Interviewer: The target is 5'-nucleotidase from the Bacillus cereus group: MHNWKVTGVDTHSSEHKAVVDLVNKGILEIPKTEDGKYTNIASINTKDAITKEEIVALSQKVNINPNQFNHVKTKGEFYKKLNKIIEKM

The starting antibody Fv, numbered sequentially along each chain, is: VH: QVQLVQSGGEVKKPGASVKVSCKASGYTFTNYDISWVRQAPGQGLEWMGWINPNSGKTNYEQKFQGRVTMTTDTSTGTAYMELRSLTSDDTAVYYCARGIIPLFGVRASFGMDVWGQGTTVTVSS VL: DIQLTQSPDSLAVSLGERATINCKSSQSLYDSRYRANTLAWYQQKPGQPPKLLIYWAKYQKSGVPDRFSGSGSGTDFTLTISSLQAEDVAVYYCQQGYSYPYTFGGGTKVDIK

Here is the predicted structure of the unmutated complex.
């Protein structure tokens, strides 16, 4: 049983897989309480807008050019493209 | 659009308490922390603490520890800050702000990107 | 606690001239996970909440005019307004997001000479 979930798409979608992969790689961090405990269920909604700040931050973390993401609008689109790029590295 | 709207200004007597509300809209409330920052007349900005809306965990600056309580109501997307045992030194504008650390994905501070309009609290004898 | 010292406390700059504001941190703000310094700059005009201008020392927030730039690393940081405009009259604050408690500099008031 996971202490986090993906919303906005079904569990078989490529966006869902991308989020799971990025979390498992330690690239997307799960929220924790001050003493290190997770909430019961943390969630990420793939339909939420992606911000320039998040694009820059994750691109820097994995050392890629953020300009590759100029056309993405949602978190789902961003994570899918990011994960695909990382898989080719 | 991302927005934080605060409750109206208040006048209090020394020894009383004040509770300021901060209603969030336009984003997933439980994915970002809420900080409270105050500013006394003619003075700089003072960080009071933050709350994790998902877990309810808080971190208070030491000078407010014991006098402040920060809470959230996730069903309405509203954050609250209560300050007790008011003195004239607590006269200030109180701001809520989002975005010290995103709660999911990136766990580093971008600063506070969205601010409420401020709530003036006047403590007079 | 991380102390942030801003200098100068105030400055007056002629329209169209460069304004330079310094922020010195009592310890490094470098986060190796993101290869970035977690320092933000804010503008505050009278009667308004602060407005985030710069995050991570050098990145402009969307909608911020190009004349605002940030630089520096480690403990020494600078906000530069390359050509001061009338609407830039404000108080400017730095803020560290490296560790709790998060702290602000004392502010720098910018006026037109």
């Amino acid at each position: 049983m996971h202490n986090w979930k993906v919303t906005g798409v079904d569990t078989h979608s490529s966006e869902h897989k991308a989020v799971v992969d990025l979390v498992n790689k330690g690239i997307l961090e799960i929220p924790k309480t001050e003493d290190g405990k997770y909430t019961n269920i943390a969630s990420i909604n793939t339909k939420d807008a992606i911000t320039k700040e998040e694009i820059v931050a994750l691109s820097q973390k994995v050392n890629i050019n953020p300009n590759q993401f100029n056309h993405v609008k949602t978190k789902g689109e961003f994570y899918k493209k990011l994960n695909k790029i990382i898989e080719k590295m | 659009q991302v927005q934080l709207v605060q409750s109206g200004g208040e006048v209090k007597k020394p020894g009383a308490s004040v509770k300021v509300s901060c209603k969030a809209s336009g984003y997933t409330f439980t994915n970002y922390d809420i900080s409270w920052v105050r500013q006394a007349p003619g003075q700089g900005l003072e960080w009071m603490g933050w709350i994790n809306p998902n877990s309810g965990k808080t971190n208070y600056e030491q000078k407010f520890q014991g006098r402040v309580t920060m809470t959230t109501d996730t069903s309405t997307g509203t954050a609250y800050m209560e300050l007790r045992s008011l003195t004239s030194d607590d006269t200030a504008v109180y701001y809520c702000a989002r975005g010290i650390i995103p709660l999911f994905g990136v766990r580093a501070s971008f600063g506070m990107d969205v601010w409420g309009q401020g709530t003036t609290v006047t403590v007079s004898s | 606690d991380i102390q942030l010292t801003q200098s100068p406390d105030s400055l007056a700059v002629s329209l169209g001239e460069r304004a330079t504001i310094n922020c010195k941190s009592s310890q490094s703000l470098y986060d190796s996970r993101y290869r970035a310094n977690t320092l933000a700059w804010y503008q505050q005009k009278p009667g308004q909440p602060p407005k985030l201008l710069i995050y991570w020392a050098k990145y402009q927030k969307s909608g911020v005019p190009d004349r605002f730039s940030g630089s520096g690393s480690g403990t020494d940081f600078t906000l530069t307004i390359s050509s001061l405009q009338a609407e830039d009259v404000a108080v400017y604050y730095c803020q560290q997001g490296y560790s709790y408690p998060y702290t602000f500099g004392g502010g720098t008031k910018v006026d037109i000479k």

Designer: All structures and binding effects here are computed predictions, not experimental findings.

Interviewer: Would VH S55E with VL Y34W and Y59K be worth keeping?

Designer: No, predicted binding declines sharply. In the starting template, VL Tyr34 rests against target Ala57 and Lys61, VL Tyr59 touches Val56 and hydrogen-bonds to Gln60, and VH Ser55 grazes Thr39. The mutant has no reliable pose, so its contacts cannot identify a culprit.

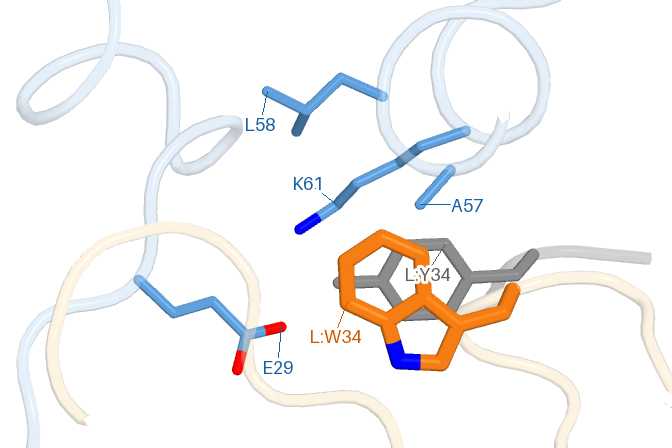
VL Y34W, old side chain gray and new orange, with target Glu29, Ala57, Leu58 and Lys61 in blue. Throughout, dashed lines are the polar contacts of just the one model drawn; the text follows the consensus of the predictions, so the two can differ.

Interviewer: Which way does binding go with VH S55A, N59G and F110L?

Designer: Neither way, in the model. VH Leu110 covers target Glu53 and Ala57 as phenylalanine does, suggesting that a nonpolar side chain suffices. VH Ala55 meets Thr33, and position 59 stays out of contact. Other gains and losses appear to cancel.

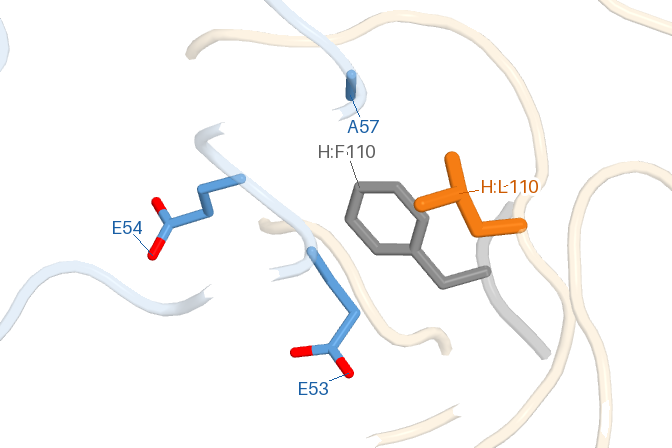
VH F110L with target Glu53, Glu54 and Ala57.

Interviewer: Where would VH K57Y, R107H and F110N move binding?

Designer: Steeply downward, with no dependable pose predicted. In the template, VH Lys57 brushes target Glu34 and VH Arg107 lies against Glu29. Removing positive charges near those acids may hurt, as may putting polar asparagine over Ala57.

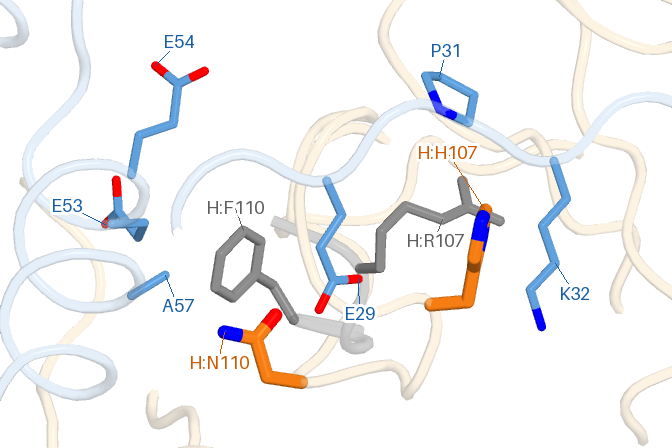
VH R107H and F110N with target Glu29, Pro31, Glu53 and Ala57.

Interviewer: How would you classify VL Y34V, W56R and Y59R?

Designer: Predicted binding is greatly decreased, and the pose is uncertain. These mutations remove three aromatic rings from the target helix carrying Val56, Ala57 and Lys61. A small valine and two charged arginines are plausibly poor covers for that surface.

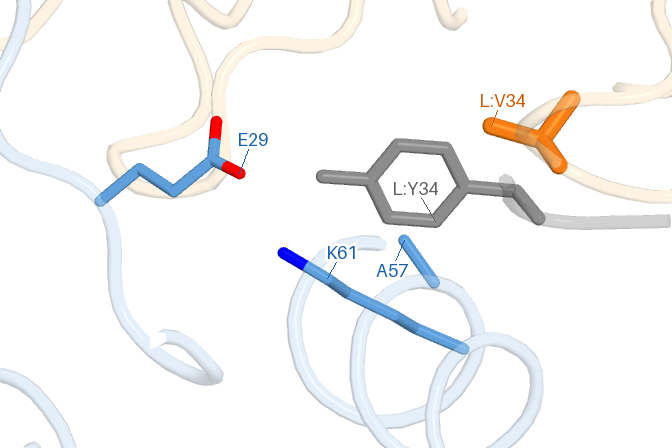
VL Y34V with target Glu29, Ala57 and Lys61.

Interviewer: Consider VH L103G and R107K. Do they raise, lower or preserve binding?

Designer: They roughly preserve it in the prediction. VH Lys107 keeps the positive charge, though it only skims target Glu29. Position 103 in CDR-H3 has little contact with Pro31 before or after, which may explain why glycine is tolerated. The template stands.

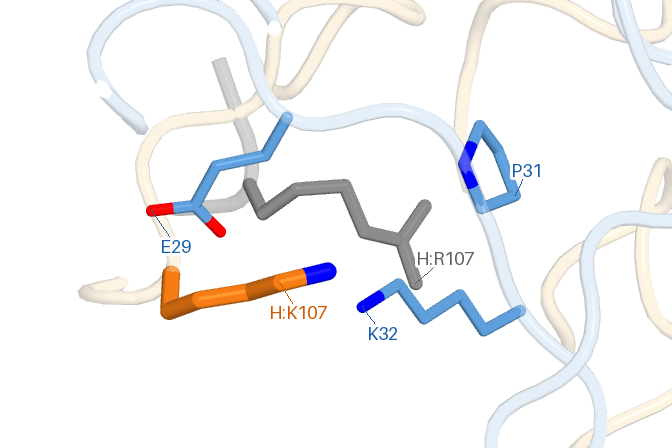
VH R107K with target Glu29, Pro31 and Lys32.

Interviewer: Is VH N54I with VL R35Y and Y55N worth adopting?

Designer: No, modelled binding falls far, leaving no trustworthy pose. Isoleucine cannot make VH Asn54's side-chain hydrogen bond to target Thr39. VL Arg35 hydrogen-bonds with Gln60 and touches Asn63, while framework VL Tyr55 leans on Glu53. Any of these replacements could matter.

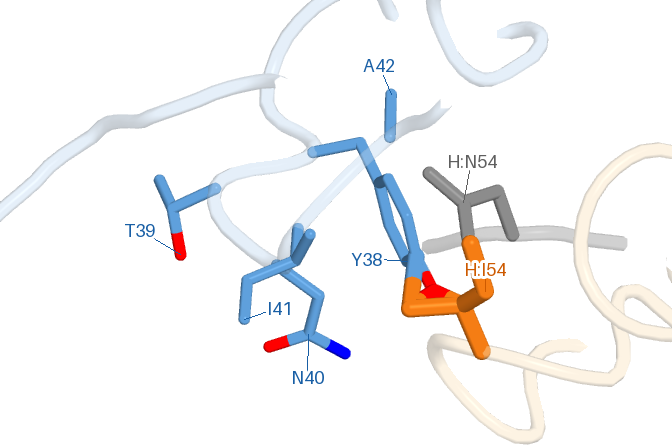
VH N54I with target Thr39, Asn40 and Ala42.

Interviewer: What direction does binding take with VH S55T plus VL Y55H and Y59L?

Designer: Strongly downward, by prediction, without a settled pose. Leucine cannot reproduce VL Tyr59's hydrogen bond to target Gln60, and histidine offers Glu53 a smaller, more polar ring. Every replacement of VL Tyr59 so far accompanies a large drop, though always alongside other mutations.

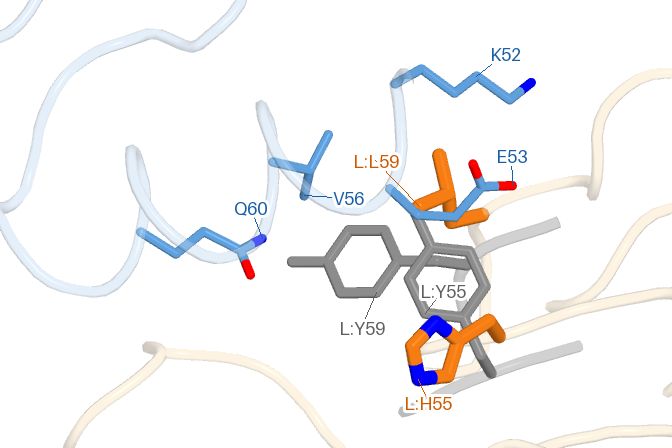
VL Y59L and Y55H with target Lys52, Glu53, Val56 and Gln60.

Interviewer: How would VH I101A and A108P with VL N37D move binding?

Designer: Downward, the model says. None of these positions holds a steady target contact before or after. Yet VH Phe110 loses target Glu53 and Ala57, and VH Thr28 loses its hydrogen bond to Asp48. An indirect change in loop shape is one possible cause.

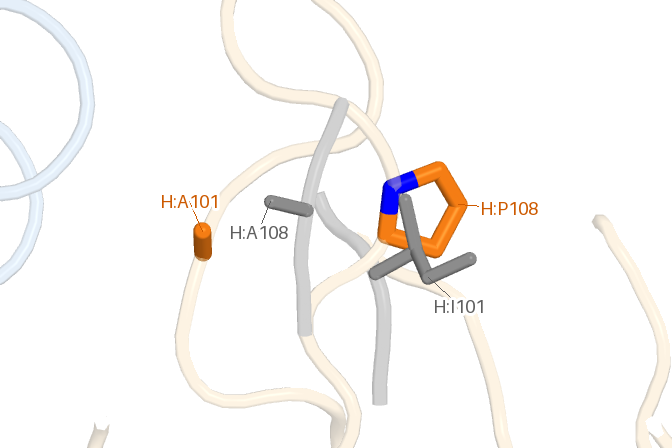
VH I101A and A108P, with the old binder laid onto the new pose and no target residue near enough to draw.

Interviewer: Is binding increased, decreased or unchanged by VH N54H and K57N with VL Y55K?

Designer: Much decreased in the prediction, with no credible pose. The mutations replace the hydrogen-bond partner of target Thr39, a charge near Glu34 and the ring against Glu53. Lysine might seem suited to Glu53, but any such attraction fails to rescue this combination.

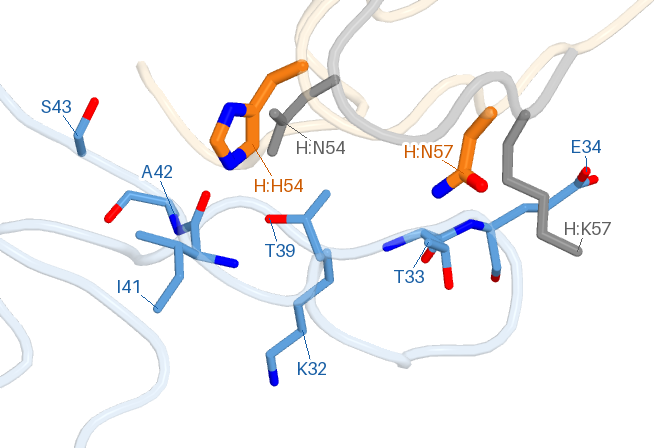
VH N54H and K57N laid onto the template's pose, with target Glu34, Thr39 and Ala42.

Interviewer: Consider VH N54D and L103T with VL K61H. What happens to binding?

Designer: It is predicted to hold about steady. VH Asp54 lets go of target Thr39, so that hydrogen bond looks dispensable. VL His61 hydrogen-bonds to Glu53 in place of lysine's salt bridge. VH Thr103 still only grazes Pro31, and VH Arg107 gains a backbone hydrogen bond to Glu29. The template is unchanged.

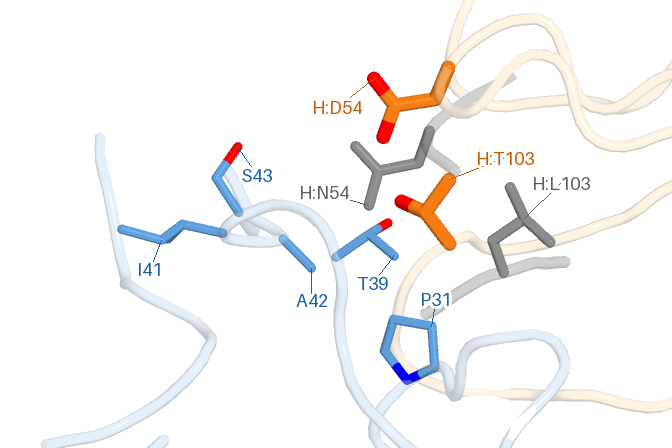
VH N54D and L103T with target Pro31, Thr39 and Ala42.

Interviewer: Would you keep VH A108V with VL R33K and Y55F?

Designer: Yes, predicted binding improves, and this becomes the template. VL Phe55 contacts target Lys52, Glu53 and Val56, where tyrosine reaches only Glu53. Dropping the hydroxyl may let the ring sit closer to the helix. VL Lys33 keeps the salt bridge to Glu29, despite approaching positively charged Lys61. VH Val108 makes no steady contact, and no mutation is tested alone.

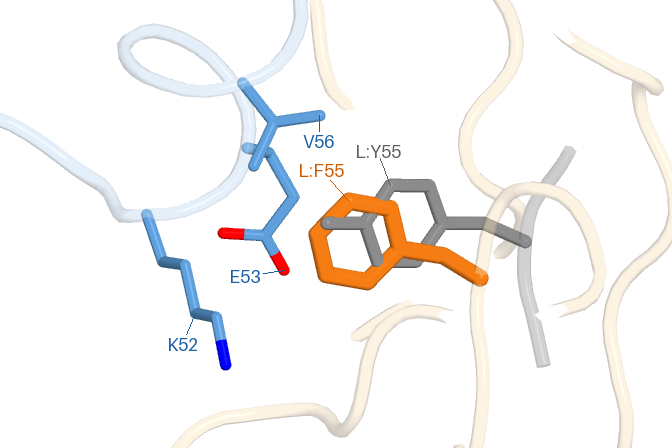
VL Y55F with target Lys52, Glu53 and Val56.

Interviewer: Which way does binding go with VH L103Y and VL K33W?

Designer: Far downward in the model, which finds no reliable pose. In this template VH Leu103 rests on target Ile44, where tyrosine may be too bulky. Tryptophan at VL 33 also removes the charge that pairs with Glu29.

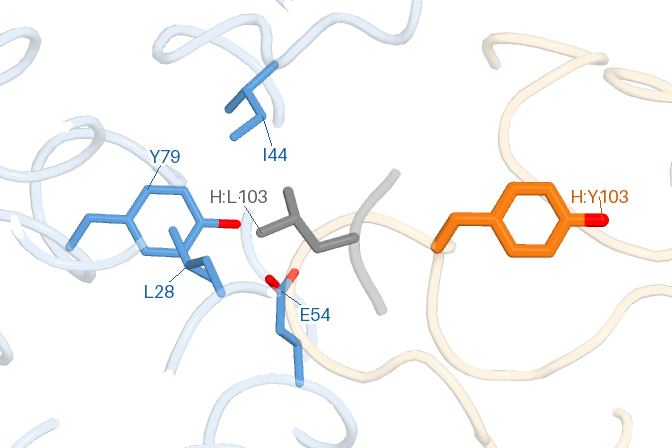
VH L103Y laid onto the template's pose, with target Leu28, Ile44, Glu54 and Tyr79.

Interviewer: Where would VH I101L and VL R35N move binding?

Designer: Downward, as predicted, even though VH Leu101 gains contacts with target Glu53, Glu54 and Ala57. VL Asn35 retains a backbone hydrogen bond to Gln60, but loses arginine's bonds to the Gln60 and Lys61 backbone and its contact with Asn63. The shorter reach may outweigh the added packing.

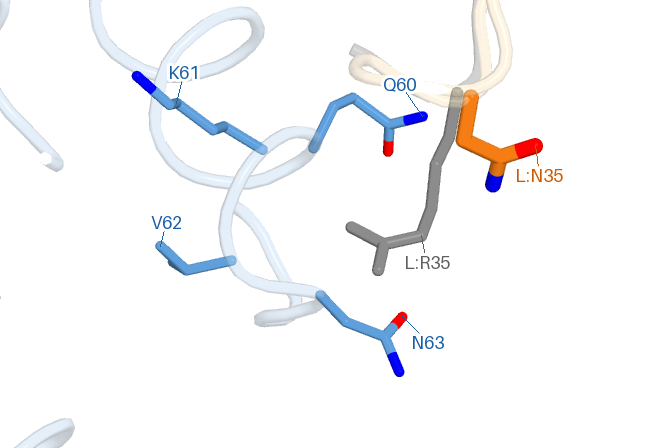
VL R35N with target Gln60, Lys61 and Asn63.

Interviewer: How would you classify VH I100H and L103V?

Designer: Predicted binding is increased, making this the template. The pose shifts: VH Val103 sits against target Glu54, Ala57 and Leu58, whereas leucine touches Ile44. VH Phe104 gains Val19 and Val23, and VH Ile101 gains Glu53. The compact valine may help CDR-H3 settle among these helices, though VH His100 could contribute indirectly; like isoleucine, it has no steady contact.

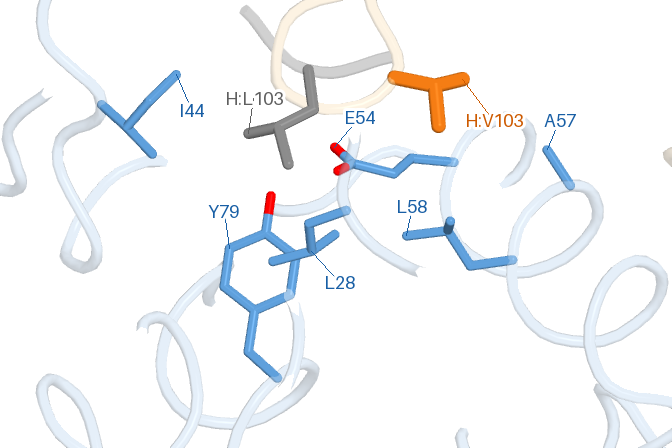
VH L103V with target Ile44, Glu54, Ala57 and Leu58.

Interviewer: Consider VH G105L with VL A36S and T38R. Do they raise, lower or preserve binding?

Designer: They raise predicted binding, and all are carried forward. VH Gly105 makes a backbone hydrogen bond with target Glu29; leucine instead packs against Trp4, Pro31 and Ala42. Covering that nonpolar patch is a plausible reason, though it is not isolated. Position 36 of VL only skims Gln60 before and after, and position 38 has no steady contact.

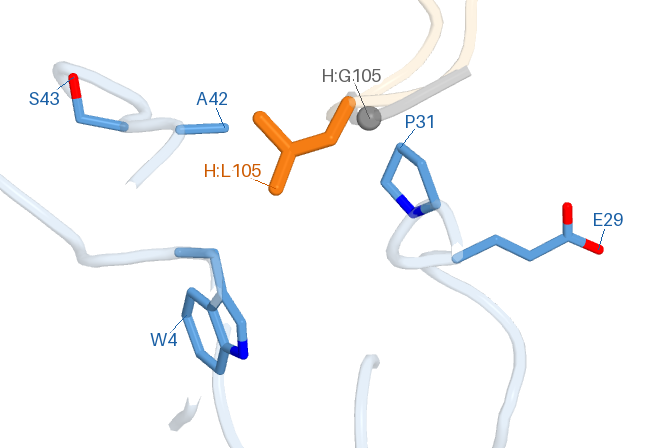
VH G105L with target Trp4, Glu29, Pro31 and Ala42.

Interviewer: Which design is best overall?

Designer: That last one, predicted to bind far better than the start, with a confidently modelled interface. It carries VH I100H, L103V, G105L and A108V, and VL R33K, A36S, T38R and Y55F: VH: QVQLVQSGGEVKKPGASVKVSCKASGYTFTNYDISWVRQAPGQGLEWMGWINPNSGKTNYEQKFQGRVTMTTDTSTGTAYMELRSLTSDDTAVYYCARGHIPVFLVRVSFGMDVWGQGTTVTVSS VL: DIQLTQSPDSLAVSLGERATINCKSSQSLYDSKYRSNRLAWYQQKPGQPPKLLIFWAKYQKSGVPDRFSGSGSGTDFTLTISSLQAEDVAVYYCQQGYSYPYTFGGGTKVDIK

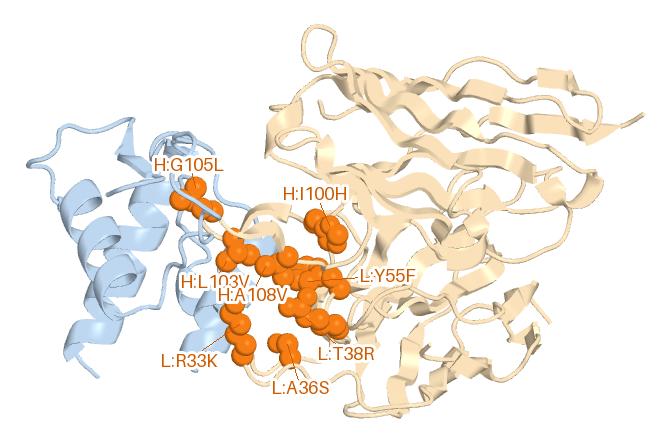
The final complex, target pale blue and binder pale orange, with side chains that differ from the start as orange spheres.

Interviewer: What does this target want from a binder?

Designer: The predictions favor a nonpolar CDR-H3 tip: compact VH Val103 against target Ala57 and Leu58, VH Phe104 among Trp4, Val19, Val23, Leu28, Ile44 and Tyr79, and VH Leu105 over Pro31 and Ala42. VH 110 should also stay nonpolar.

Along the target helix from Lys52 to Lys61, they favor aromatic VL Tyr34, Phe55, Trp56 and Tyr59. Around those, they favor a positive charge at VL 33 for target Glu29, long VL Arg35 for Gln60 and Asn63, and a salt bridge or hydrogen bond from VL 61 to Glu53.

They disfavor smaller or charged replacements for those rings, a large ring at VH 103 and a shorter side chain at VL 35. Because every design combines mutations, each preference remains an inference.